Mutations in an antibody Fv directed at Thalassospira RecA

The target was recombinase RecA from Thalassospira, possibly a single domain of it: MKNYIQAGSSLLFVNATGATIASGSPVVVGSQIGVAAVDIADGESGTVQMCDVFSLPKSAGSAIVQGDAVIFDVAASAFVPSSEAPAEGDIVGACTAWEAAESAATSVVVKINTGVGTVTPA

The starting Fv had the following heavy (H:) and light (L:) chains, each numbered sequentially: VH: QVQLVQSGAEVKKPGASVKVSCKASGYTFIRYDINWVRQAPGQGLEWMGDIDAKDGKTQYDKKFQGRVTMTRDTSISTAYMELSRLRSDDTAVYYCARSRPLPGGYYYMSVWGQGTTVTVSS VL: DIQMTQSPSFLSASVGDRVTITCRASQGISKGLAWYQQKPEKAPKRLIYAASNLASGVPSRFSGSGSGTEFTLTISSLQPEDFATYYCQQSYSDILTFGQGTKLEIK

A model of the two together, with the target as the first chain:
């Protein structure tokens, strides 16, 4: 096969956010959510994981049920349940809750990029 | 309908204080930041600062540091900007505007209040 | 603070013209730039975000381009309702700054 490039589990991401992205944090990549494999300084490139299951930040206040098509709150860099109204820039339908999380929980186990995702219009 | 509705026009003497309110409706108030931007007659836009509606943390432009206080009341979805020790060159229209990061981490003001005219004269 | 310089400060054009407004940043800001339109006695309205993305409800005759330090707003075919003042705004730093504005008037 002459058109094969690489396995599709990670990509090289250029950080233009103005701040360091910590290893293990969620990273918006278009309509999808990656997880930084290393610290990525502003203006630098680093590897971002694009599949698999991670414990990632959750906003407290609402429970997430197993299998929920969670919304990524781009301002909080955290997941909320699909029952929330998305805000500008939020990523809808990209990720699935792998486990339930209680209302007060500040993390949730998520399988990333189980869906295509859409960016909520700005 | 997403709206920011500001309090009415104010006339103040030099040395007084003014407090402008900005009531949000039609969206989840704590999911966005509120910016304050002013415009003197015939002049351009000048950013004064912002407040995170969720936790109340503020940033002020250094020009206003020590004279401006931004607050919010999440129970009535309202932000406030208070400017003290007013001078004649504080005569301006004061706008509130909501923002949040979009993918890439950049902040843009999507919805603006109608503006509040503050006139400082002796 | 990151200074934003617009050119020209004043522009006279006719309905149907193609118009270009330029914004220069004092340092690299990647794509952290927005364009706003303001009509007299009205609040500003967002046109473009992240240098080139058209905001919801904005006509397709508006477009933005650029990255780093040089940015351009283009109106492909000027309409009567497009006569206004235009501002660029950098969002790269935590302290936001606007350009001085470009007033677009009927020739």
């Amino acid at each position: 096969m002459k058109n094969y490039i690489q396995a599709g589990s990670s990509l090289l991401f250029v950080n233009a956010t103005g701040a360091t992205i910590a290893s293990g944090s969620p990273v918006v990549v278009g309509s999808q959510i990656g997880v930084a494999a290393v610290d990525i300084a502003d203006g630098e490139s680093g590897t971002v994981q694009m599949c698999d299951v991670f414990s990632l930040p959750k906003s407290a206040g609402s429970a997430i049920v197993q299998g929920d098509a969670v919304i990524f709150d781009v301002a909080a860099s955290a997941f909320v349940p699909s029952s929330e109204a998305p805000a500008e820039g939020d990523i809808v339908g990209a990720c699935t809750a792998w486990e339930a999380a209680e209302s007060a929980a500040t993390s949730v186990v998520v399988k990333i990029n189980t869906g295509v995702g859409t960016v909520t219009p700005a | 309908q997403v709206q920011l509705v500001q309090s009415g026009a104010e006339v103040k003497k030099p040395g007084a204080s003014v407090k402008v309110s900005c009531k949000a409706s039609g969206y989840t108030f704590i999911r966005y930041d509120i910016n304050w931007v002013r415009q003197a007659p015939g002049q351009g836009l000048e950013w004064m600062g912002d407040i995170d509606a969720k936790d109340g943390k503020t940033q002020y432009d250094k020009k206003f540091q020590g004279r401006v206080t931004m607050t919010r009341d999440t129970s009535i979805s309202t932000a406030y900007m208070e400017l003290s020790r007013l001078r004649s060159d504080d005569t301006a229209v004061y706008y509130c505007a909501r923002s949040r990061p979009l993918p890439g981490g950049y902040y843009y003001m999507s919805v603006w209040g109608q503006g509040t005219t503050v006139t400082v004269s002796s | 603070d990151i200074q934003m310089t617009q050119s020209p400060s004043f522009l006279s054009a006719s309905v149907g013209d193609r118009v270009t407004i330029t914004c220069r940043a004092s340092q690299g800001i990647s794509k952290g730039l927005a364009w706003y339109q303001q009509k007299p006695e009205k609040a500003p309205k967002r046109l473009i975000y992240a240098a080139s993305n058209l905001a919801s409800g904005v006509p397709s005759r508006f477009s933005g381009s650029g990255s780093g330090t040089e940015f351009t707003l283009t109106i492909s075919s000027l309409q009567p309702e497009d006569f206004a003042t235009y501002y660029c705004q950098q969002s790269y730093s935590d302290i936001l700054t606007f350009g001085q504005g470009t007033k677009l008037e009927i020739k």

All structures and effects on binding described here were computed, not measured.

Trial 1 combined H:R31K in CDR-H1 with H:G104P in CDR-H3. H:R31 had formed salt bridges with target residues (written without a prefix) D73, E84 and D90, hydrogen-bonded to the A85 backbone and rested on A87, while H:G104 had grazed T17. Predicted affinity rose, and both mutations were kept. The lysine retained D73, E84 and A87, the proline brushed A16 and T17, and H:Y106 settled against T17, although H:P103 lost G89. Proline may have stiffened the loop, but the contacts did not clearly explain the gain.

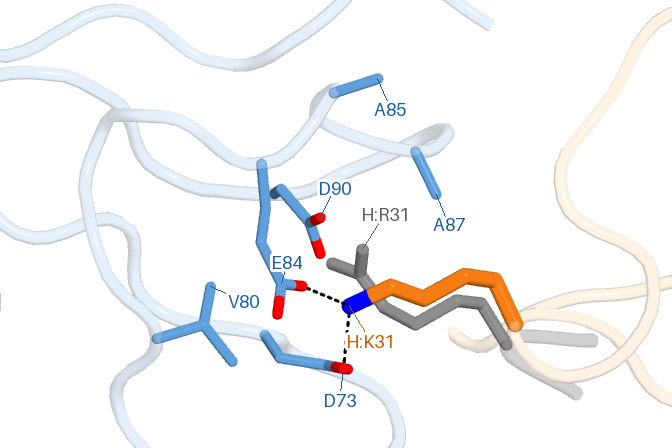
H:R31K is shown near D73, E84, A85, A87 and D90, with the old side chain gray, the new one orange and target residues blue. Throughout, dashed lines are the polar contacts of just the one model drawn; a bond that most other predictions lack is treated as absent in the text.

Trial 2 introduced H:Y32F in CDR-H1 and H:R100K in CDR-H3. Both original residues had touched A87 and hydrogen-bonded to the E88 backbone, and the arginine had also paired with D73 and D90. The variant ranked far lower than the best design so far and was dropped. No reliable binding geometry emerged. Although conservative, the mutations removed a hydroxyl and a guanidinium group, either of which may have anchored the binder to this acidic patch.

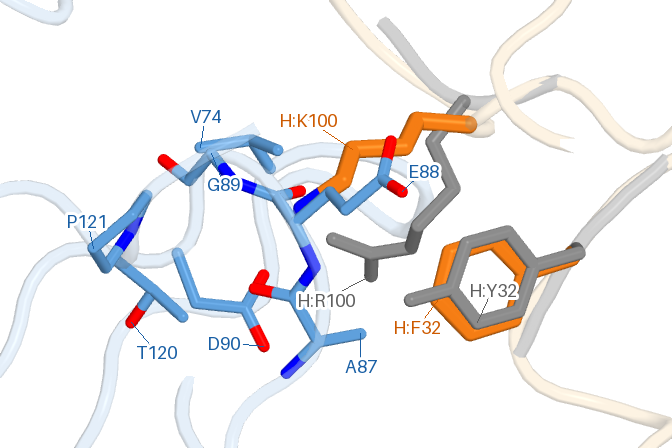
H:R100K and H:Y32F are overlaid on the earlier design's pose, near A87, E88 and D90.

Trial 3 altered CDR-H3 with H:R100M, H:P101I and H:Y106M. H:R100 had bridged D73 and D90, H:P101 had lain against V74 and A75, and H:Y106 had touched T17 and bonded to the A16 backbone. The set was predicted to destabilize the complex severely and was discarded. The binder could not be placed with confidence. Methionine cannot form salt bridges, a plausible cause, though losing the rigid proline or the tyrosine could also have mattered.

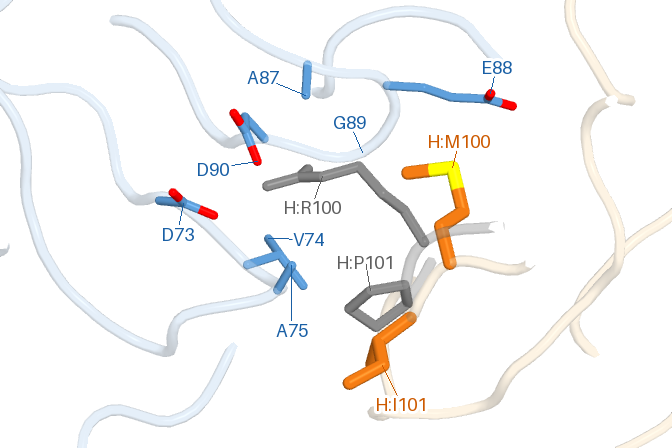
H:R100M and H:P101I appear with D73, V74, A75 and D90.

Trial 4 combined H:R100L and H:P101L with L:S56Y in CDR-L2. The arginine had engaged D73 and D90, the proline had contacted V74 and A75, and the serine had shared a backbone-to-backbone hydrogen bond with A122. Predicted affinity fell sharply, so the trial 1 design remained in place. The new contacts were uncertain, but leucine probably left the target's aspartates without a compensating charge.

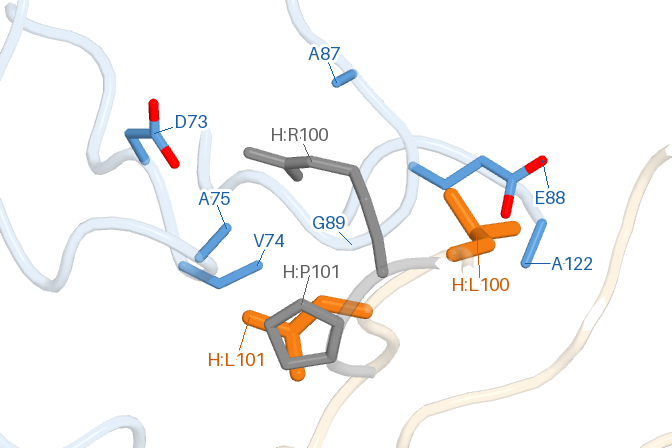
H:R100L and H:P101L are superimposed on the earlier design's pose, beside D73, V74, A75 and E88.

Trial 5 made H:P103W and H:Y106F in CDR-H3 and L:S91G in CDR-L3. H:P103 had rested on V28, H:Y106 had contacted T17 and the A16 backbone, and L:S91 had had no persistent partner. This variant ranked higher and became the best design so far. The tryptophan reached T17 and the strand residues V27 and V28, whereas the phenylalanine lost the hydrogen bond to A16 and only skimmed T17. L:G91 made no lasting contact. Burial of the large indole against the valines was the likeliest benefit, although it was not tested alone.

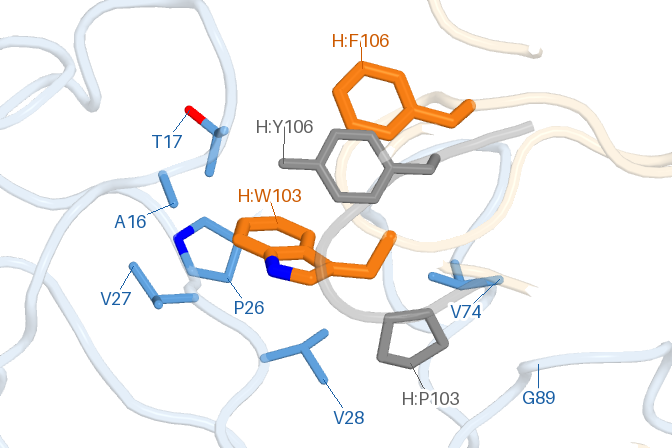
H:P103W and H:Y106F are drawn with A16, T17, V27 and V28.

Trial 6 added H:D33Y in CDR-H1, L:K31Y in CDR-L1 and L:Y92F in CDR-L3. Neither charged residue had held a stable target contact, and L:Y92 had just reached G18. The mutations were predicted to stabilize the complex, and all were carried forward. L:Y31 lay against A16, L:F92 lightly touched T17 and G18, and H:Y33 found no regular partner. The added packing on this target loop may have helped, as may the removal of a negative charge from a binder facing an acidic surface.

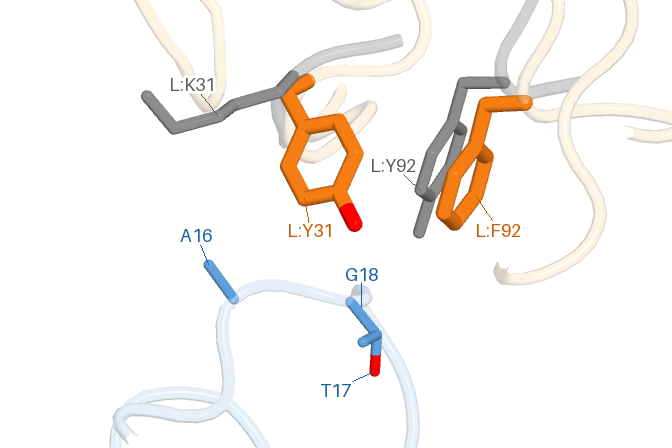
L:Y92F and L:K31Y are seen beside A16, T17 and G18.

Trial 7 paired H:R100N with L:Y31H. The arginine had contacted D73, D90, A75, A87 and the E88 backbone, and the tyrosine had covered A16. A large fall in predicted affinity followed, and neither mutation was kept. Modelling gave no dependable arrangement of the complex. Asparagine was probably too short, as well as uncharged, to stand in for arginine, while the effect of the histidine could not be separated.

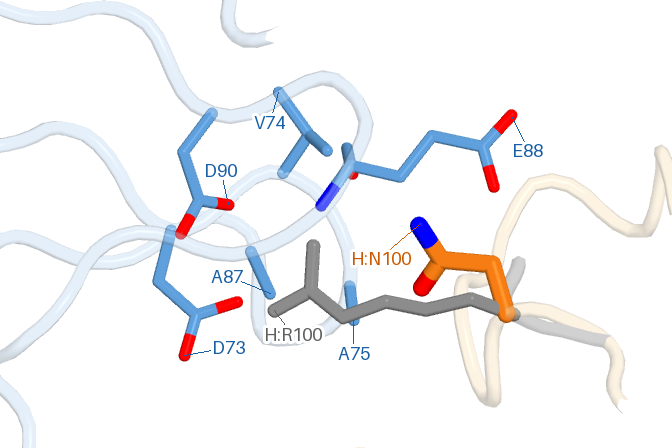
H:R100N is placed on the earlier design's pose, among D73, A75, E88 and D90.

Trial 8 tested H:R100K, the reversion H:F106Y and, in CDR-L1, L:S30G. H:R100 had bridged D73 and D90, H:F106 had grazed T17, and L:S30 had hydrogen-bonded to the A16 backbone. The variant ranked lower and was not retained. Lysine preserved the contacts with D90, A75, A87 and E88 but lost D73, and glycine gave up the bond to A16. These losses apparently outweighed a new hydrogen bond from H:Y106 to the T17 backbone, added packing against T17 and a salt bridge from H:R98 to E88. Arginine's broad guanidinium group may span the aspartates better than lysine's amine.

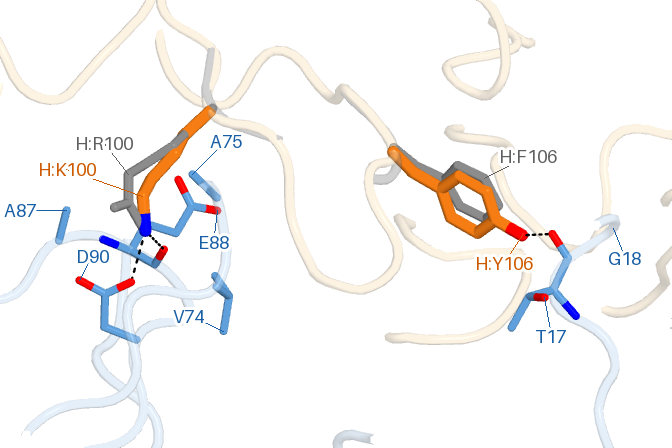
H:R100K and H:F106Y are shown with T17, A75, A87, E88 and D90.

Trial 9 made H:T28N and H:Y32W in CDR-H1, together with L:Y31V. H:T28 had brushed A85, H:Y32 had lain across A87 and E88 while bonding to the E88 backbone, and L:Y31 had touched A16. Strong destabilization was predicted, and the variant was set aside. Tryptophan kept the packing against E88 but lost A87 and the hydrogen bond. The asparagine and valine made no lasting contacts, and H:R100 slipped off A75. This suggested that tyrosine's size and hydroxyl suited H:32, and that valine was too short at L:31.

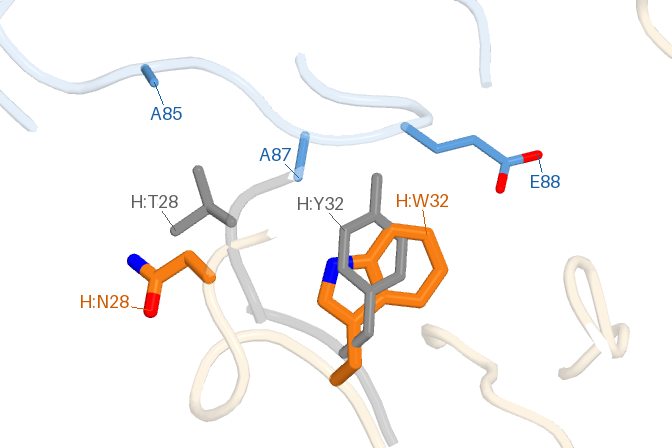
H:Y32W and H:T28N appear next to A85, A87 and E88.

Trial 10 combined H:R98N in CDR-H3 with L:S30M and L:Y31N. H:R98 had made only glancing contact with E88 and A122, while both light-chain residues had engaged A16. Predicted affinity fell steeply, leaving the best design so far unchanged. Methionine leaned on A16 without the serine's hydrogen bond, neither asparagine held the target, and H:R100 again lost A75. A looser fit around A16 and less positive charge near E88 could both have contributed.

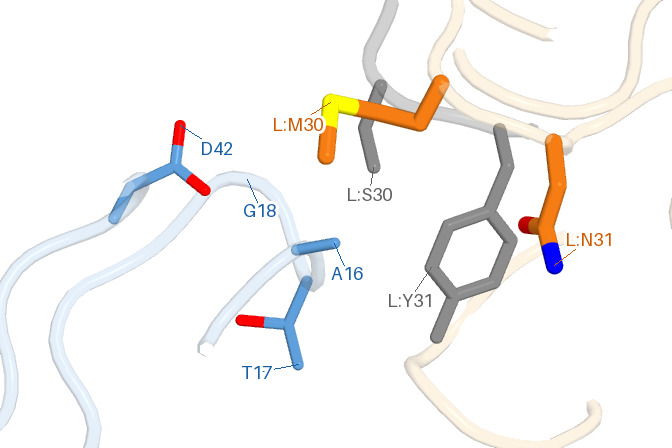
L:S30M and L:Y31N are drawn near A16, T17, G18 and D42.

Trial 11 introduced H:W103L, L:Y31T and the reversion L:F92Y. In the best design so far, H:W103 had contacted F13, T17, V27, V28 and V74, L:Y31 had covered A16, and L:F92 had skimmed T17 and G18. The variant ranked much lower and was dropped. Leucine reached only V28, threonine lost A16, and L:Y92 grazed G18. New contacts from H:R98 to E88 and from the framework residues L:R46 and L:Y49 to A122 did not compensate. Leucine, though hydrophobic, seemed too small to cover the nonpolar patch.

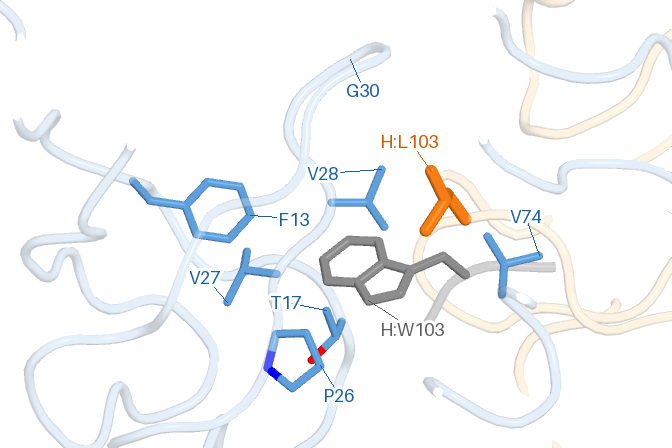
H:W103L is seen among F13, T17, V27, V28 and V74.

Trial 12 made L:S30N and L:F92A, replacing the serine bonded to the A16 backbone and the ring that had brushed T17 and G18. The pair was predicted to destabilize the complex and was not kept. Asparagine touched A16, T17, G18 and D42 only faintly, without the hydrogen bond, and alanine had no stable contact. Loss of either the well-placed serine hydroxyl or the aromatic bulk may have been responsible.

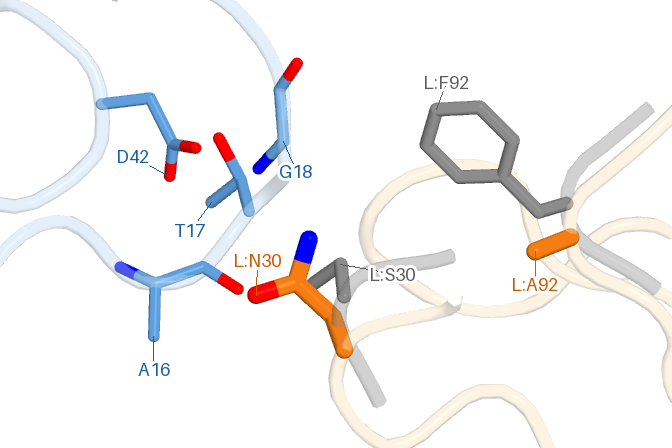
L:S30N and L:F92A are shown beside A16, T17, G18 and D42.

Trial 13 combined H:Y32K, L:S30R and L:Y31W. H:Y32 had engaged A87 and E88, and the light-chain pair had held A16. Predicted affinity fell by a wide margin, and the variant was discarded. With no trustworthy model of the interface, the cause remained uncertain, but extra positive charge did not appear to replace specific packing and backbone hydrogen bonds, even against an acidic target.

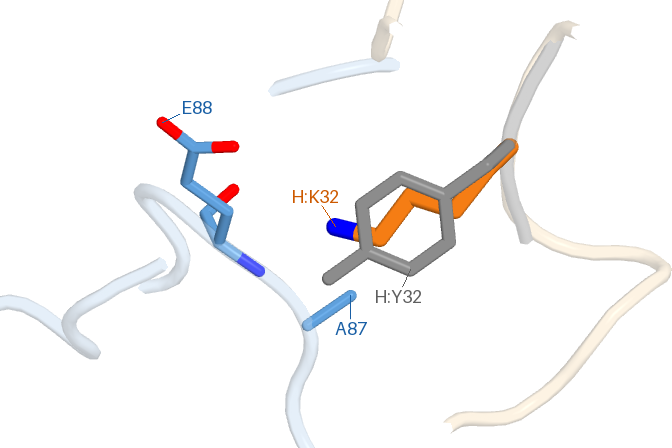
H:Y32K is overlaid on the earlier design's pose, next to A87 and E88.

Trial 14 paired the reversion H:K31R with H:W103L. The lysine had contacted E84, A87 and the A85 backbone, and the tryptophan had covered F13, T17, V27, V28 and V74. The variant ranked far lower and was not adopted. Arginine exchanged the E84 salt bridge for bridges to D73 and D90, while leucine had no persistent contact. H:R98 paired with E88, and L:Y49 and L:S56 picked up A122. The resemblance to trial 11 pointed to loss of the indole as the main cause, although neither trial isolated it.

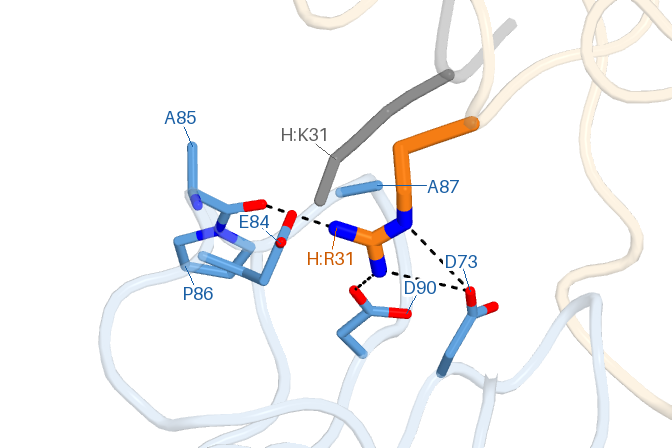
H:K31R appears with D73, E84, A85, A87 and D90.

The best design overall came from trial 6 and ranked far higher than the start. It carried H:R31K, H:D33Y, H:P103W, H:G104P, H:Y106F, L:K31Y, L:S91G and L:Y92F, giving this sequence: VH: QVQLVQSGAEVKKPGASVKVSCKASGYTFIKYYINWVRQAPGQGLEWMGDIDAKDGKTQYDKKFQGRVTMTRDTSISTAYMELSRLRSDDTAVYYCARSRPLWPGFYYMSVWGQGTTVTVSS VL: DIQMTQSPSFLSASVGDRVTITCRASQGISYGLAWYQQKPEKAPKRLIYAASNLASGVPSRFSGSGSGTEFTLTISSLQPEDFATYYCQQGFSDILTFGQGTKLEIK

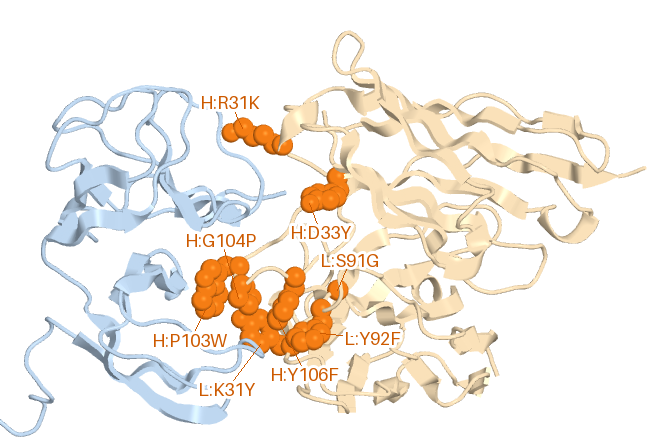
The final complex is shown with the target pale blue, the binder pale orange and side chains that differ from the start as orange spheres.

Because mutations were always made in groups, the preferences at single positions remained inferences. At the target's acidic patch, the predictions favored arginine at H:100 to bridge D73 and D90, and tyrosine at H:32 to cover A87 and bond to the E88 backbone, supported by positive side chains at H:31 and L:46 facing E84 and E88. Over the nonpolar patch of F13, V27, V28 and V74, they favored a large aromatic residue, tryptophan, at H:103, in a loop with prolines at H:101 and H:104. At A16, they favored serine at L:30 for the backbone hydrogen bond and tyrosine at L:31 for packing. They argued against shortening or neutralizing H:R100, shrinking H:W103, or replacing H:Y32, L:S30 or L:Y31, even with chemically similar residues.